# Maturing a Minibinder Against a Beta-Propeller Domain, Mutation by Mutation

The surface covered by this binder is a mixed one. Exposed strands offer a greasy, partly aromatic patch, and the loops around it carry acidic residues, further hydrophobic side chains and open backbone. It belongs to the first beta-propeller domain of an echinoderm microtubule-associated protein-like protein from Euteleosteomorpha. The binder is a 92-residue minibinder.

Target sequence: MVSPFSHFQRLASVGLDAKNTVSVWDWKKGKVLATATGHSDRIFDISWDPFQQNRLVSCGVKHIKFWALCGNALTPKRGIFGKTGDLQTILCVASAKDDVTYSGALNGDIYVWKGLNLLRTVQAAHGAGIFSMYACEEGFATGGRDGCVRLWDLDFKPITKIDLREAEQGYKGRPQEPGLTTSSW

Starting binder sequence: SRRRRREAMIFKVIAKTYIIQKLAKGDEKAKKEAEKFRKGLIEIARKLGFDAEKASASELLNFLVENVEKLSDRDFKKLGKITFETALRVLS

Modelled complex:
């Protein structure tokens, strides 16, 4: 059995250099397959899109970029916030089907993309910056600087909230139960 | 099971959001707690035959989440316990 990502055996990295160099590696051969300049655009996250072959998504200070790897060429296209979307620092990303991308912003909003275009926002998804986001079979999970973990369905509709500070109080005054959110998922 | 995979994703989000960053950017207490967490991940991962000697906390966590169905019930509960307890200690 071979997983899609272990089968590809490719890593994407962002350099600490002034040009924020994006590189794709063949980790077995220790070879760089492609590089591209990130210019002066600070990058906070980069990941493979599991729904589109040879595609990466990166994000950073007031940008999100969609990369295509064609042969040895790695080409970015910048997401378009449009007139109605505030430019915002994007901290994390998760890919979805149908060329949709979800992204967590420093202001606590989720920005939703269709291709390069900002499709909509989920305002105040967290009370502070959204530092992590992960997809699973049934939806998404986000972690925020507000001390909360939130669970969402596949359409990014809210399912539940786990406030770790409230869990601490419950932990001290109630019998310990694994999976504090098991009744919610 | 589906429930176990769902809970593992919750553990992953908690660890990535609150614990792993403290290995580099935490105060002394937070770094100590995060390193204890990493050692706990190593103990669990070794039971599945993972070569954990030099793996980062992120690599260990990713491995355990991808292979969560292979964990005994005891080890799965341990994974959840150390994740929640460490996060609570770091936040307090």
């Amino acid at each position: 059995m071979v997983s899609p990502f272990s089968h590809f055996q490719r890593l994407a990295s962002v350099g600490l250099d002034a040009k924020n160099t994006v590189s794709v590696w063949d980790w077995k051969k220790g070879k760089v397959l492609a590089t591209a300049t990130g210019h002066s655009d600070r990058i906070f996250d980069i990941s493979w899109d599991p729904f589109q072959q040879n595609r990466l998504v990166s994000c950073g200070v007031k940008h999100i970029k969609f990369w295509a790897l064609c042969g040895n060429a790695l080409t970015p296209k910048r997401g378009i916030f449009g007139k109605t979307g505030d430019l915002q620092t994007i901290l994390c990303v998760a890919s979805a089907k149908d060329d949709v991308t979800y992204s967590g912003a420093l202001n606590g909003d989720i920005y939703v993309w269709k291709g390069l275009n900002l499709l909509r926002t989920v305002q105040a998804a967290h009370g502070a910056g959204i530092f992590s986001m992960y997809a699973c079979e049934e939806g998404f999970a986000t972690g925020g600087r507000d001390g909360c973990v939130r669970l969402w369905d596949l359409d990014f509709k809210p399912i539940t909230k786990i406030d770790l500070r409230e869990a601490e109080q419950g932990y001290k005054g109630r019998p310990q139960e694994p999976g504090l959110t098991t009744s919610s998922w | 099971s589906r429930r176990r995979r769902r809970e593992a994703m919750i553990f992953k989000v908690i660890a990535k959001t609150y614990i792993i960053q403290k290995l580099a950017k935490g105060d002394e207490k937070a770094k100590k707690e995060a390193e204890k967490f990493r050692k706990g991940l190593i103990e669990i991962a070794r039971k599945l035959g993972f070569d954990a000697e030099k793996a980062s906390a992120s690599e260990l966590l990713n491995f355990l989440v991808e292979n969560v169905e292979k964990l005994s019930d005891r080890d799965f509960k341990k994974l959840g316990k150390i994740t929640f307890e460490t996060a609570l200690r770091v936040l307090s």

On the target, the strands contribute Y134, A135, C136, A141, V149 and L151, among others. The loops contribute E137, E138, L164, R165, Y171 and W185. The binder met this surface mainly with its first helix, while a few residues of its fourth helix reached the loop around L164.

All structures and outcomes here were computed, not measured: each reported effect rests on how a structure prediction model judged the interface. Each mutant was compared with the reference, meaning the best design so far, which at first was the starting binder.

## Y18H

Y18H in the binder was predicted to weaken binding to the target greatly, so the reference kept Y18. This residue sits near the end of helix 1. Its side chain hydrogen-bonded to the backbone of the target's G144 and C148, and it packed against G147 and L164. The model reached no dependable placement for the mutant, so its new contacts cannot be read. A likely reason is that histidine lacks tyrosine's combination of a large ring and a hydroxyl group.

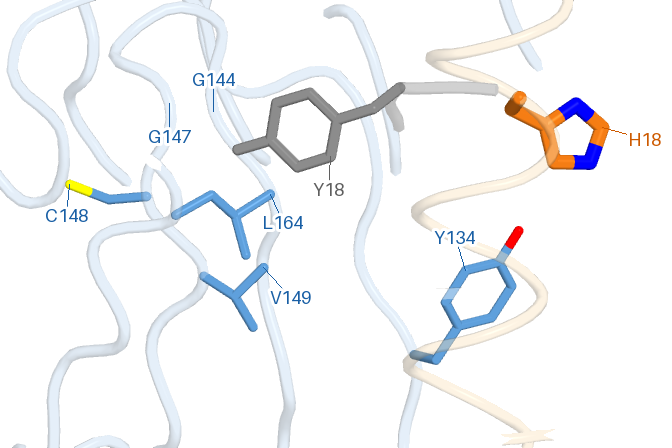
Close-up of Y18H laid onto the earlier design's pose, with the old side chain in gray, the new one in orange and target residues, including G144, C148 and L164, in blue. In every panel, a dashed line is a polar contact in that particular model; the text goes by what most predictions agree on, which may be fewer bonds.

## K16I

Flagging K16I: the mutant was probably much looser than the reference, by the model's estimate, and K16 stayed. K16 lies on helix 1, where its long side chain rested against the target's Y134. With isoleucine the predicted pose was too uncertain to interpret. Isoleucine is greasy, but it has neither lysine's length nor its positive charge, and that loss may have mattered beside the tyrosine.

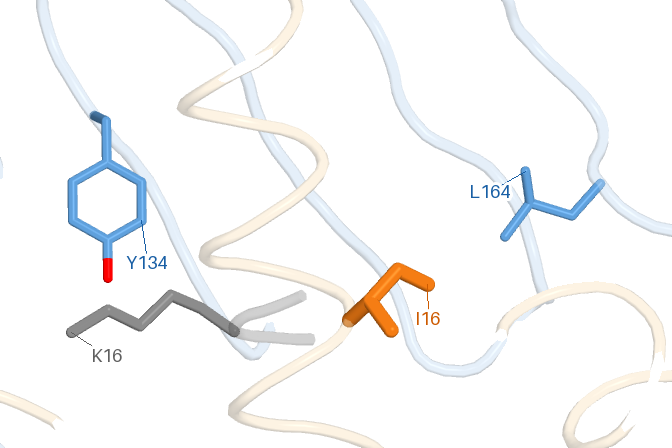
Close-up of K16I laid onto the earlier design's pose, with the target's Y134 and L164 drawn.

## R6Q

The R6Q mutant was set against the reference, and its predicted binding to the target was found to be far inferior. R6 was retained. In the reference, this helix 1 arginine formed a salt bridge with the target's E138. Glutamine is polar but uncharged, so it cannot form that salt bridge, which is the probable cost. The model gave no reliable position for Q6, so any replacement contact remains unknown.

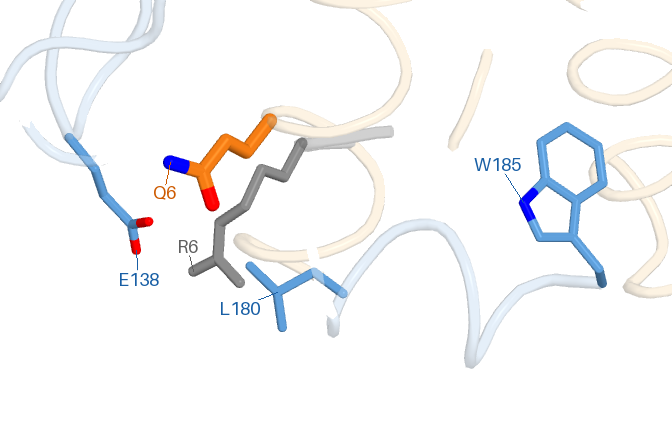
Close-up of R6Q, with the target's E138, L180 and W185 drawn.

## K16H

On the matter of K16H, predicted binding suffered badly, and the reference again kept its lysine. The contact at stake was the same one, K16 of the binder against Y134 of the target. Histidine brings an aromatic ring that might seem a natural partner for a tyrosine, yet the model could not place the mutant with confidence. Histidine is shorter than lysine and mostly uncharged at neutral pH, so the explanation offered for isoleucine could apply here too.

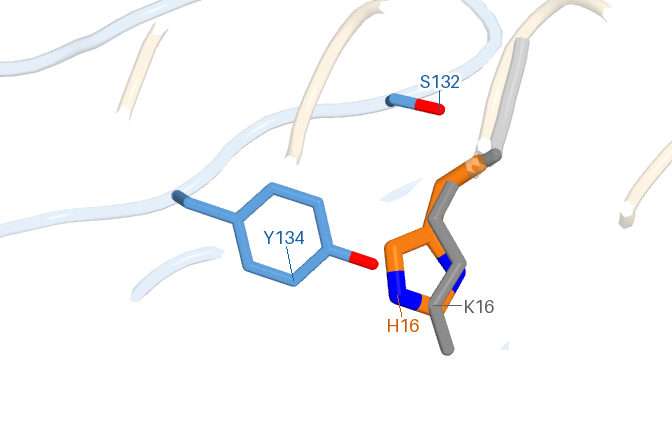
Close-up of K16H, with the target's S132 and Y134 drawn.

## K16V

The binder with K16V was predicted to underperform the reference by a wide margin, and K16 remained in place. Valine is smaller than isoleucine and just as uncharged. Once more no trustworthy pose emerged, so what became of the contact with the target's Y134 is unclear. Isoleucine, histidine and valine differ in shape and polarity, but all three lack lysine's long, positively charged chain, which is the simplest inference that covers them all.

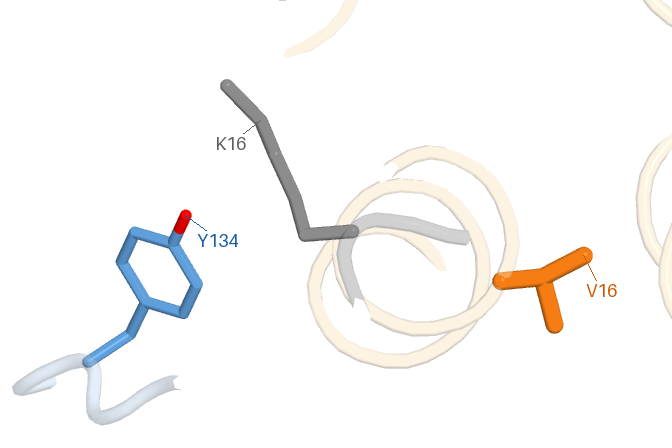
Close-up of K16V laid onto the earlier design's pose, with the target's Y134 drawn.

## L91A

L91A in the binder was predicted to weaken binding to the target, and the mutation was not kept. L91 sits near the end of helix 4, where it packed against L164 in a target loop. Alanine retains only a stub of that greasy side chain, so lost hydrophobic contact is the likely reason. The mutant's own pose was not settled enough to confirm it.

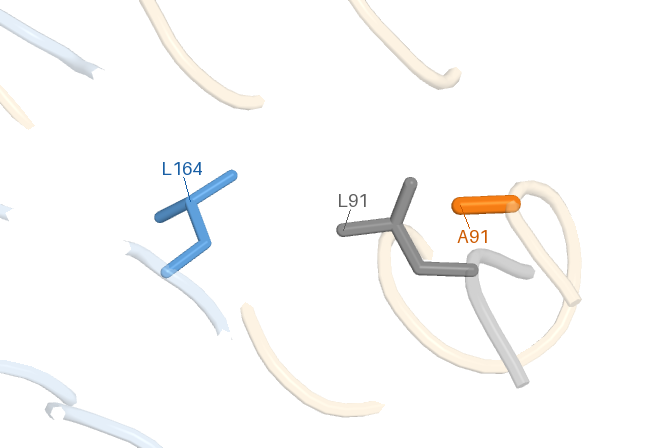
Close-up of L91A, with the target's L164 drawn.

## R3S

Flagging R3S: the mutant was probably looser than the reference, according to the model, so R3 stayed. This residue lies near the start of helix 1 and made only a marginal contact with the target's T182. Serine removes both the length and the positive charge of arginine. Even so, so slight a contact does not explain the predicted loss, and the mutant's uncertain pose offers no further clue.

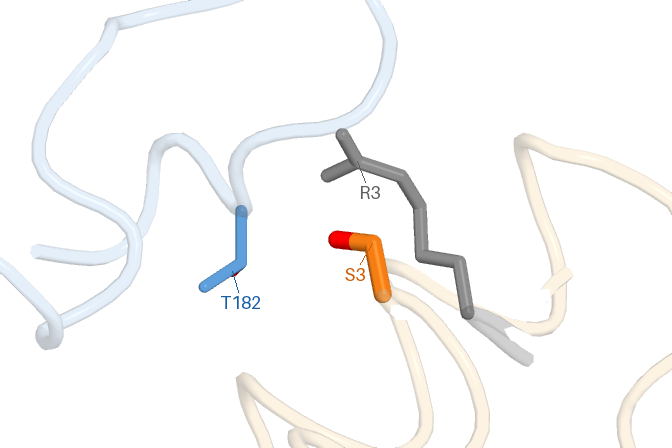
Close-up of R3S, with the target's T182 drawn.

## R6H

The R6H mutant was set against the reference, and its predicted binding to the target was found to be far inferior. R6 was kept. The arginine's salt bridge with the target's E138 was again what stood to be lost. Histidine is shorter and carries a full positive charge only part of the time, so it probably makes a poor stand-in. Its placement was not predicted reliably. Like glutamine, it lacks arginine's lasting charge.

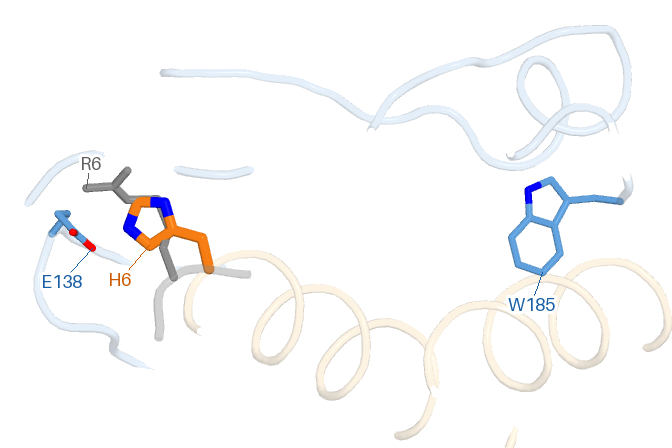
Close-up of R6H, with the target's E138 and W185 drawn.

## E7S

On the matter of E7S, predicted binding improved, and the mutant became the new reference. E7, on helix 1, had packed against the target's T182. S7 made only a faint contact with W185, so the gain did not come from stronger contacts at the position itself. Elsewhere, R3 gained a side-chain hydrogen bond to the backbone of the target's S183, T17 packed against G144 and L23 against F44. Removing a negative charge from a binder that faces acidic loop residues may have helped, though the contacts do not prove it.

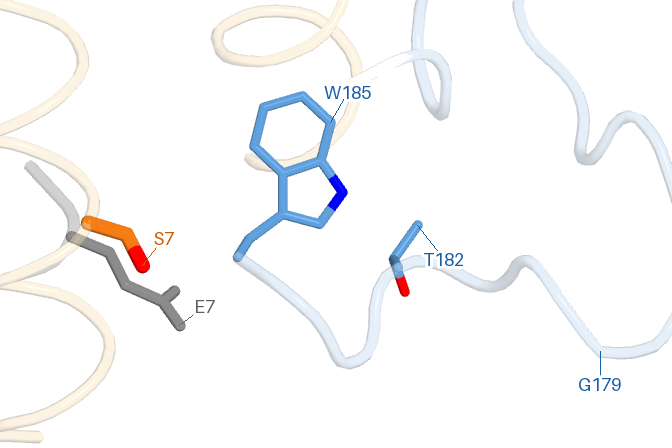
Close-up of E7S, with the target's G179, T182 and W185 drawn.

## I14V

The binder with I14V was predicted to fall far short of the reference, which therefore kept S7 and I14. I14 sits on helix 1 and packed against the target's L164. V14 still touched L164 and added V149, so the local contacts alone do not account for the drop. However, the whole pose shifted. T17 lost G144, L23 lost F44, and L91 lost a backbone hydrogen bond to R165, while R6 gained packing on L151. Valine's slightly smaller side chain may have filled the site less well.

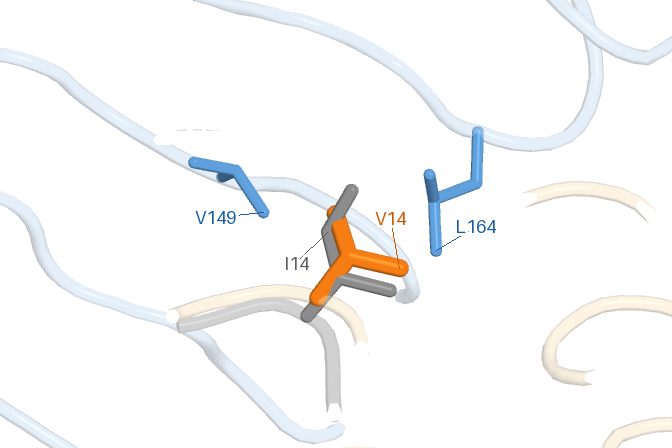
Close-up of I14V, with the target's V149 and L164 drawn.

## L91W

L91W in the binder was predicted to weaken binding to the target, and L91 was retained. W91 packed against G147, L164 and R165, more residues than leucine had packed against, but the pose moved. The leucine's backbone hydrogen bond to the target's R165 was lost, as were R3's bond to S183 and the packing of T17 and Y18 on G144. Q21 gained contact with F131. Tryptophan was probably too bulky here, just as alanine was probably too small.

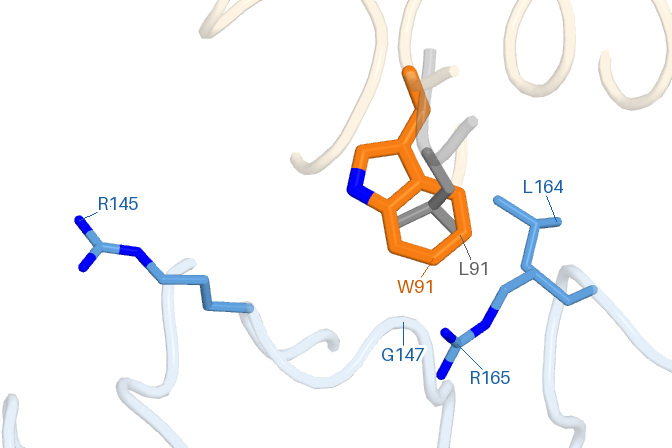
Close-up of L91W, with the target's R145, G147, L164 and R165 drawn.

## L88Q

Flagging L88Q: the mutant was probably tighter than the reference, as the model saw it, and it became the new reference, carrying both S7 and Q88. L88, on helix 4, had packed against the target's L164 and R165. The side chain of Q88 instead hydrogen-bonded to the backbone of E168 and G170, which a leucine side chain cannot do. That is a plausible source of the gain. Other contacts changed as well: R5 formed a salt bridge with E137, M9 packed on A141, and V13 made a backbone hydrogen bond to S132, while R3 lost S183 and L91 lost its backbone bond to R165.

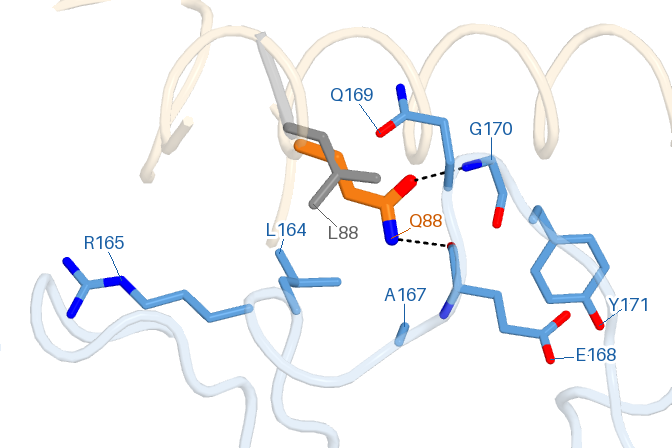
Close-up of L88Q, with target residues including L164, R165, E168 and G170 drawn.

## F84N

The F84N mutant was set against the reference, and its predicted binding to the target was found to be inferior. F84 was kept. From helix 4, this phenylalanine packed against the target's L164, Y171 and L180. N84 touched W185 instead, and V13's backbone hydrogen bond to S132 disappeared. Asparagine is small and polar, so it probably could not replace a large aromatic ring among greasy neighbors.

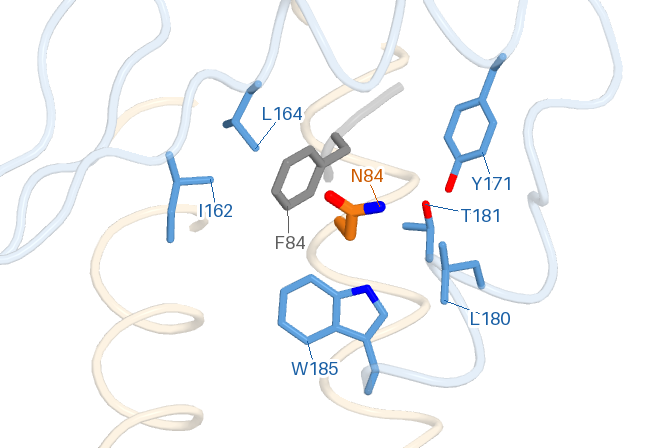
Close-up of F84N, with target residues including L164, Y171, L180 and W185 drawn.

## M9I

On the matter of M9I, predicted binding improved, and I9 joined S7 and Q88 in the new reference. M9, on helix 1, had packed against the target's Y134, A135, C136, F140 and A141. I9 kept all of these except F140. Q88 gained packing on L164, while I10 lost I162. The contact count does not explain the gain. One possibility is that isoleucine, being less flexible than methionine, gives up less freedom when it is held in place.

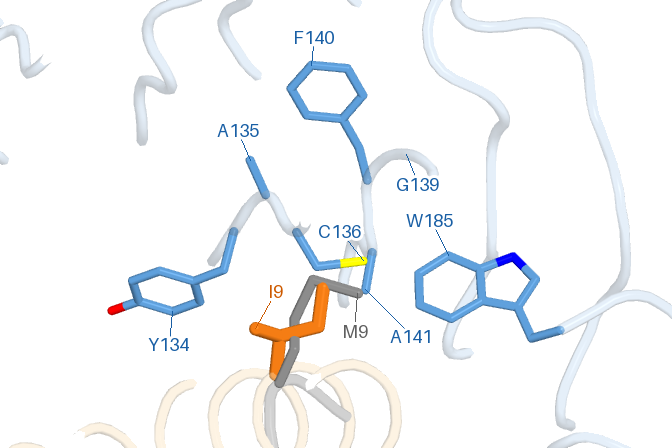
Close-up of M9I, with target residues including Y134, C136, F140 and A141 drawn.

## Y18V

The binder with Y18V was predicted to underperform the reference by a wide margin, so Y18 was retained. The tyrosine's side-chain hydrogen bonds to the backbone of the target's G144 and C148 were gone, and V18 made only a glancing contact with L164. Q21 gained packing on F131, and Q88 exchanged its packing on L164 for a side-chain hydrogen bond to that residue's backbone. Valine has no hydroxyl and no ring, so it could replace neither part of what tyrosine did.

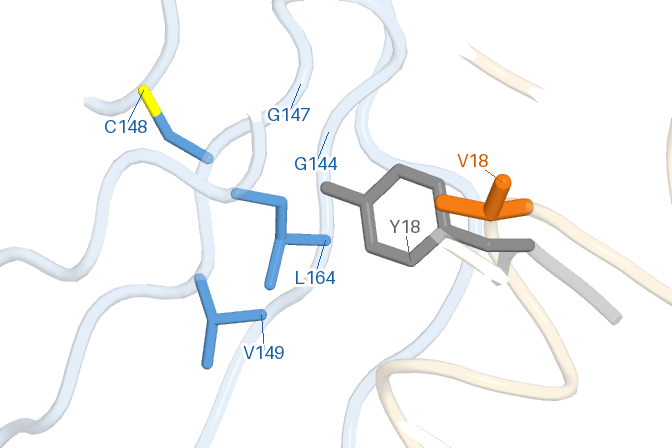
Close-up of Y18V, with the target's G144, G147, C148, V149 and L164 drawn.

## The final design

The overall best was the starting binder with E7S/M9I/L88Q, predicted to bind far better than the start.

Final binder sequence: SRRRRRSAIIFKVIAKTYIIQKLAKGDEKAKKEAEKFRKGLIEIARKLGFDAEKASASELLNFLVENVEKLSDRDFKKLGKITFETAQRVLS

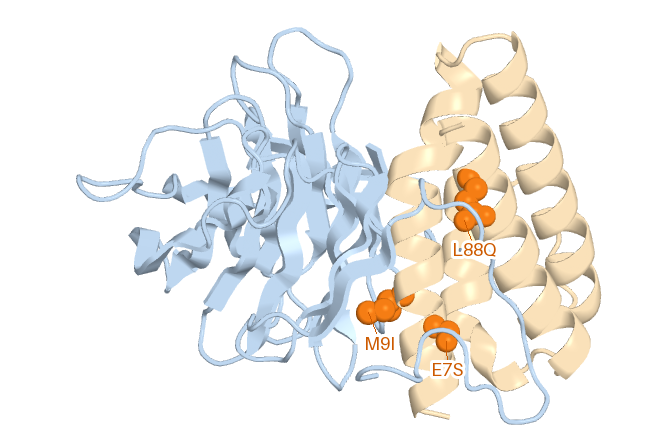
The whole final complex, with the target in pale blue, the binder in pale orange and the side chains that differ from the start shown as orange spheres.

## What this target wants from a binder

The predictions favor a first helix that carries most of the interface. Facing the acidic loop, they favor arginine at position 6, where neither glutamine nor histidine could stand in. R2 and R5 also formed salt bridges, with E138 and E137, but neither was varied. R3 seems worth keeping, for reasons the contacts leave open. At position 7, serine was favored over glutamate, which hints that negative charge is best avoided there.

Against the strands, the predictions favor isoleucine at positions 9 and 14, a long charged lysine beside Y134 at position 16, and tyrosine at position 18, where ring and hydroxyl both appear useful.

On the fourth helix, they favor greasy side chains of the right size near L164: phenylalanine at 84 rather than asparagine, and leucine at 91 rather than alanine or tryptophan. Position 88 is the exception, since polar glutamine was favored over leucine. Its hydrogen bonds are only a tentative reason, because in the final model Q88 appeared simply to pack against L164.

The broader lesson is to judge a mutation by the whole predicted interface. I14V and L91W both kept or added local contacts, yet each came with a shifted pose and a poorer predicted result.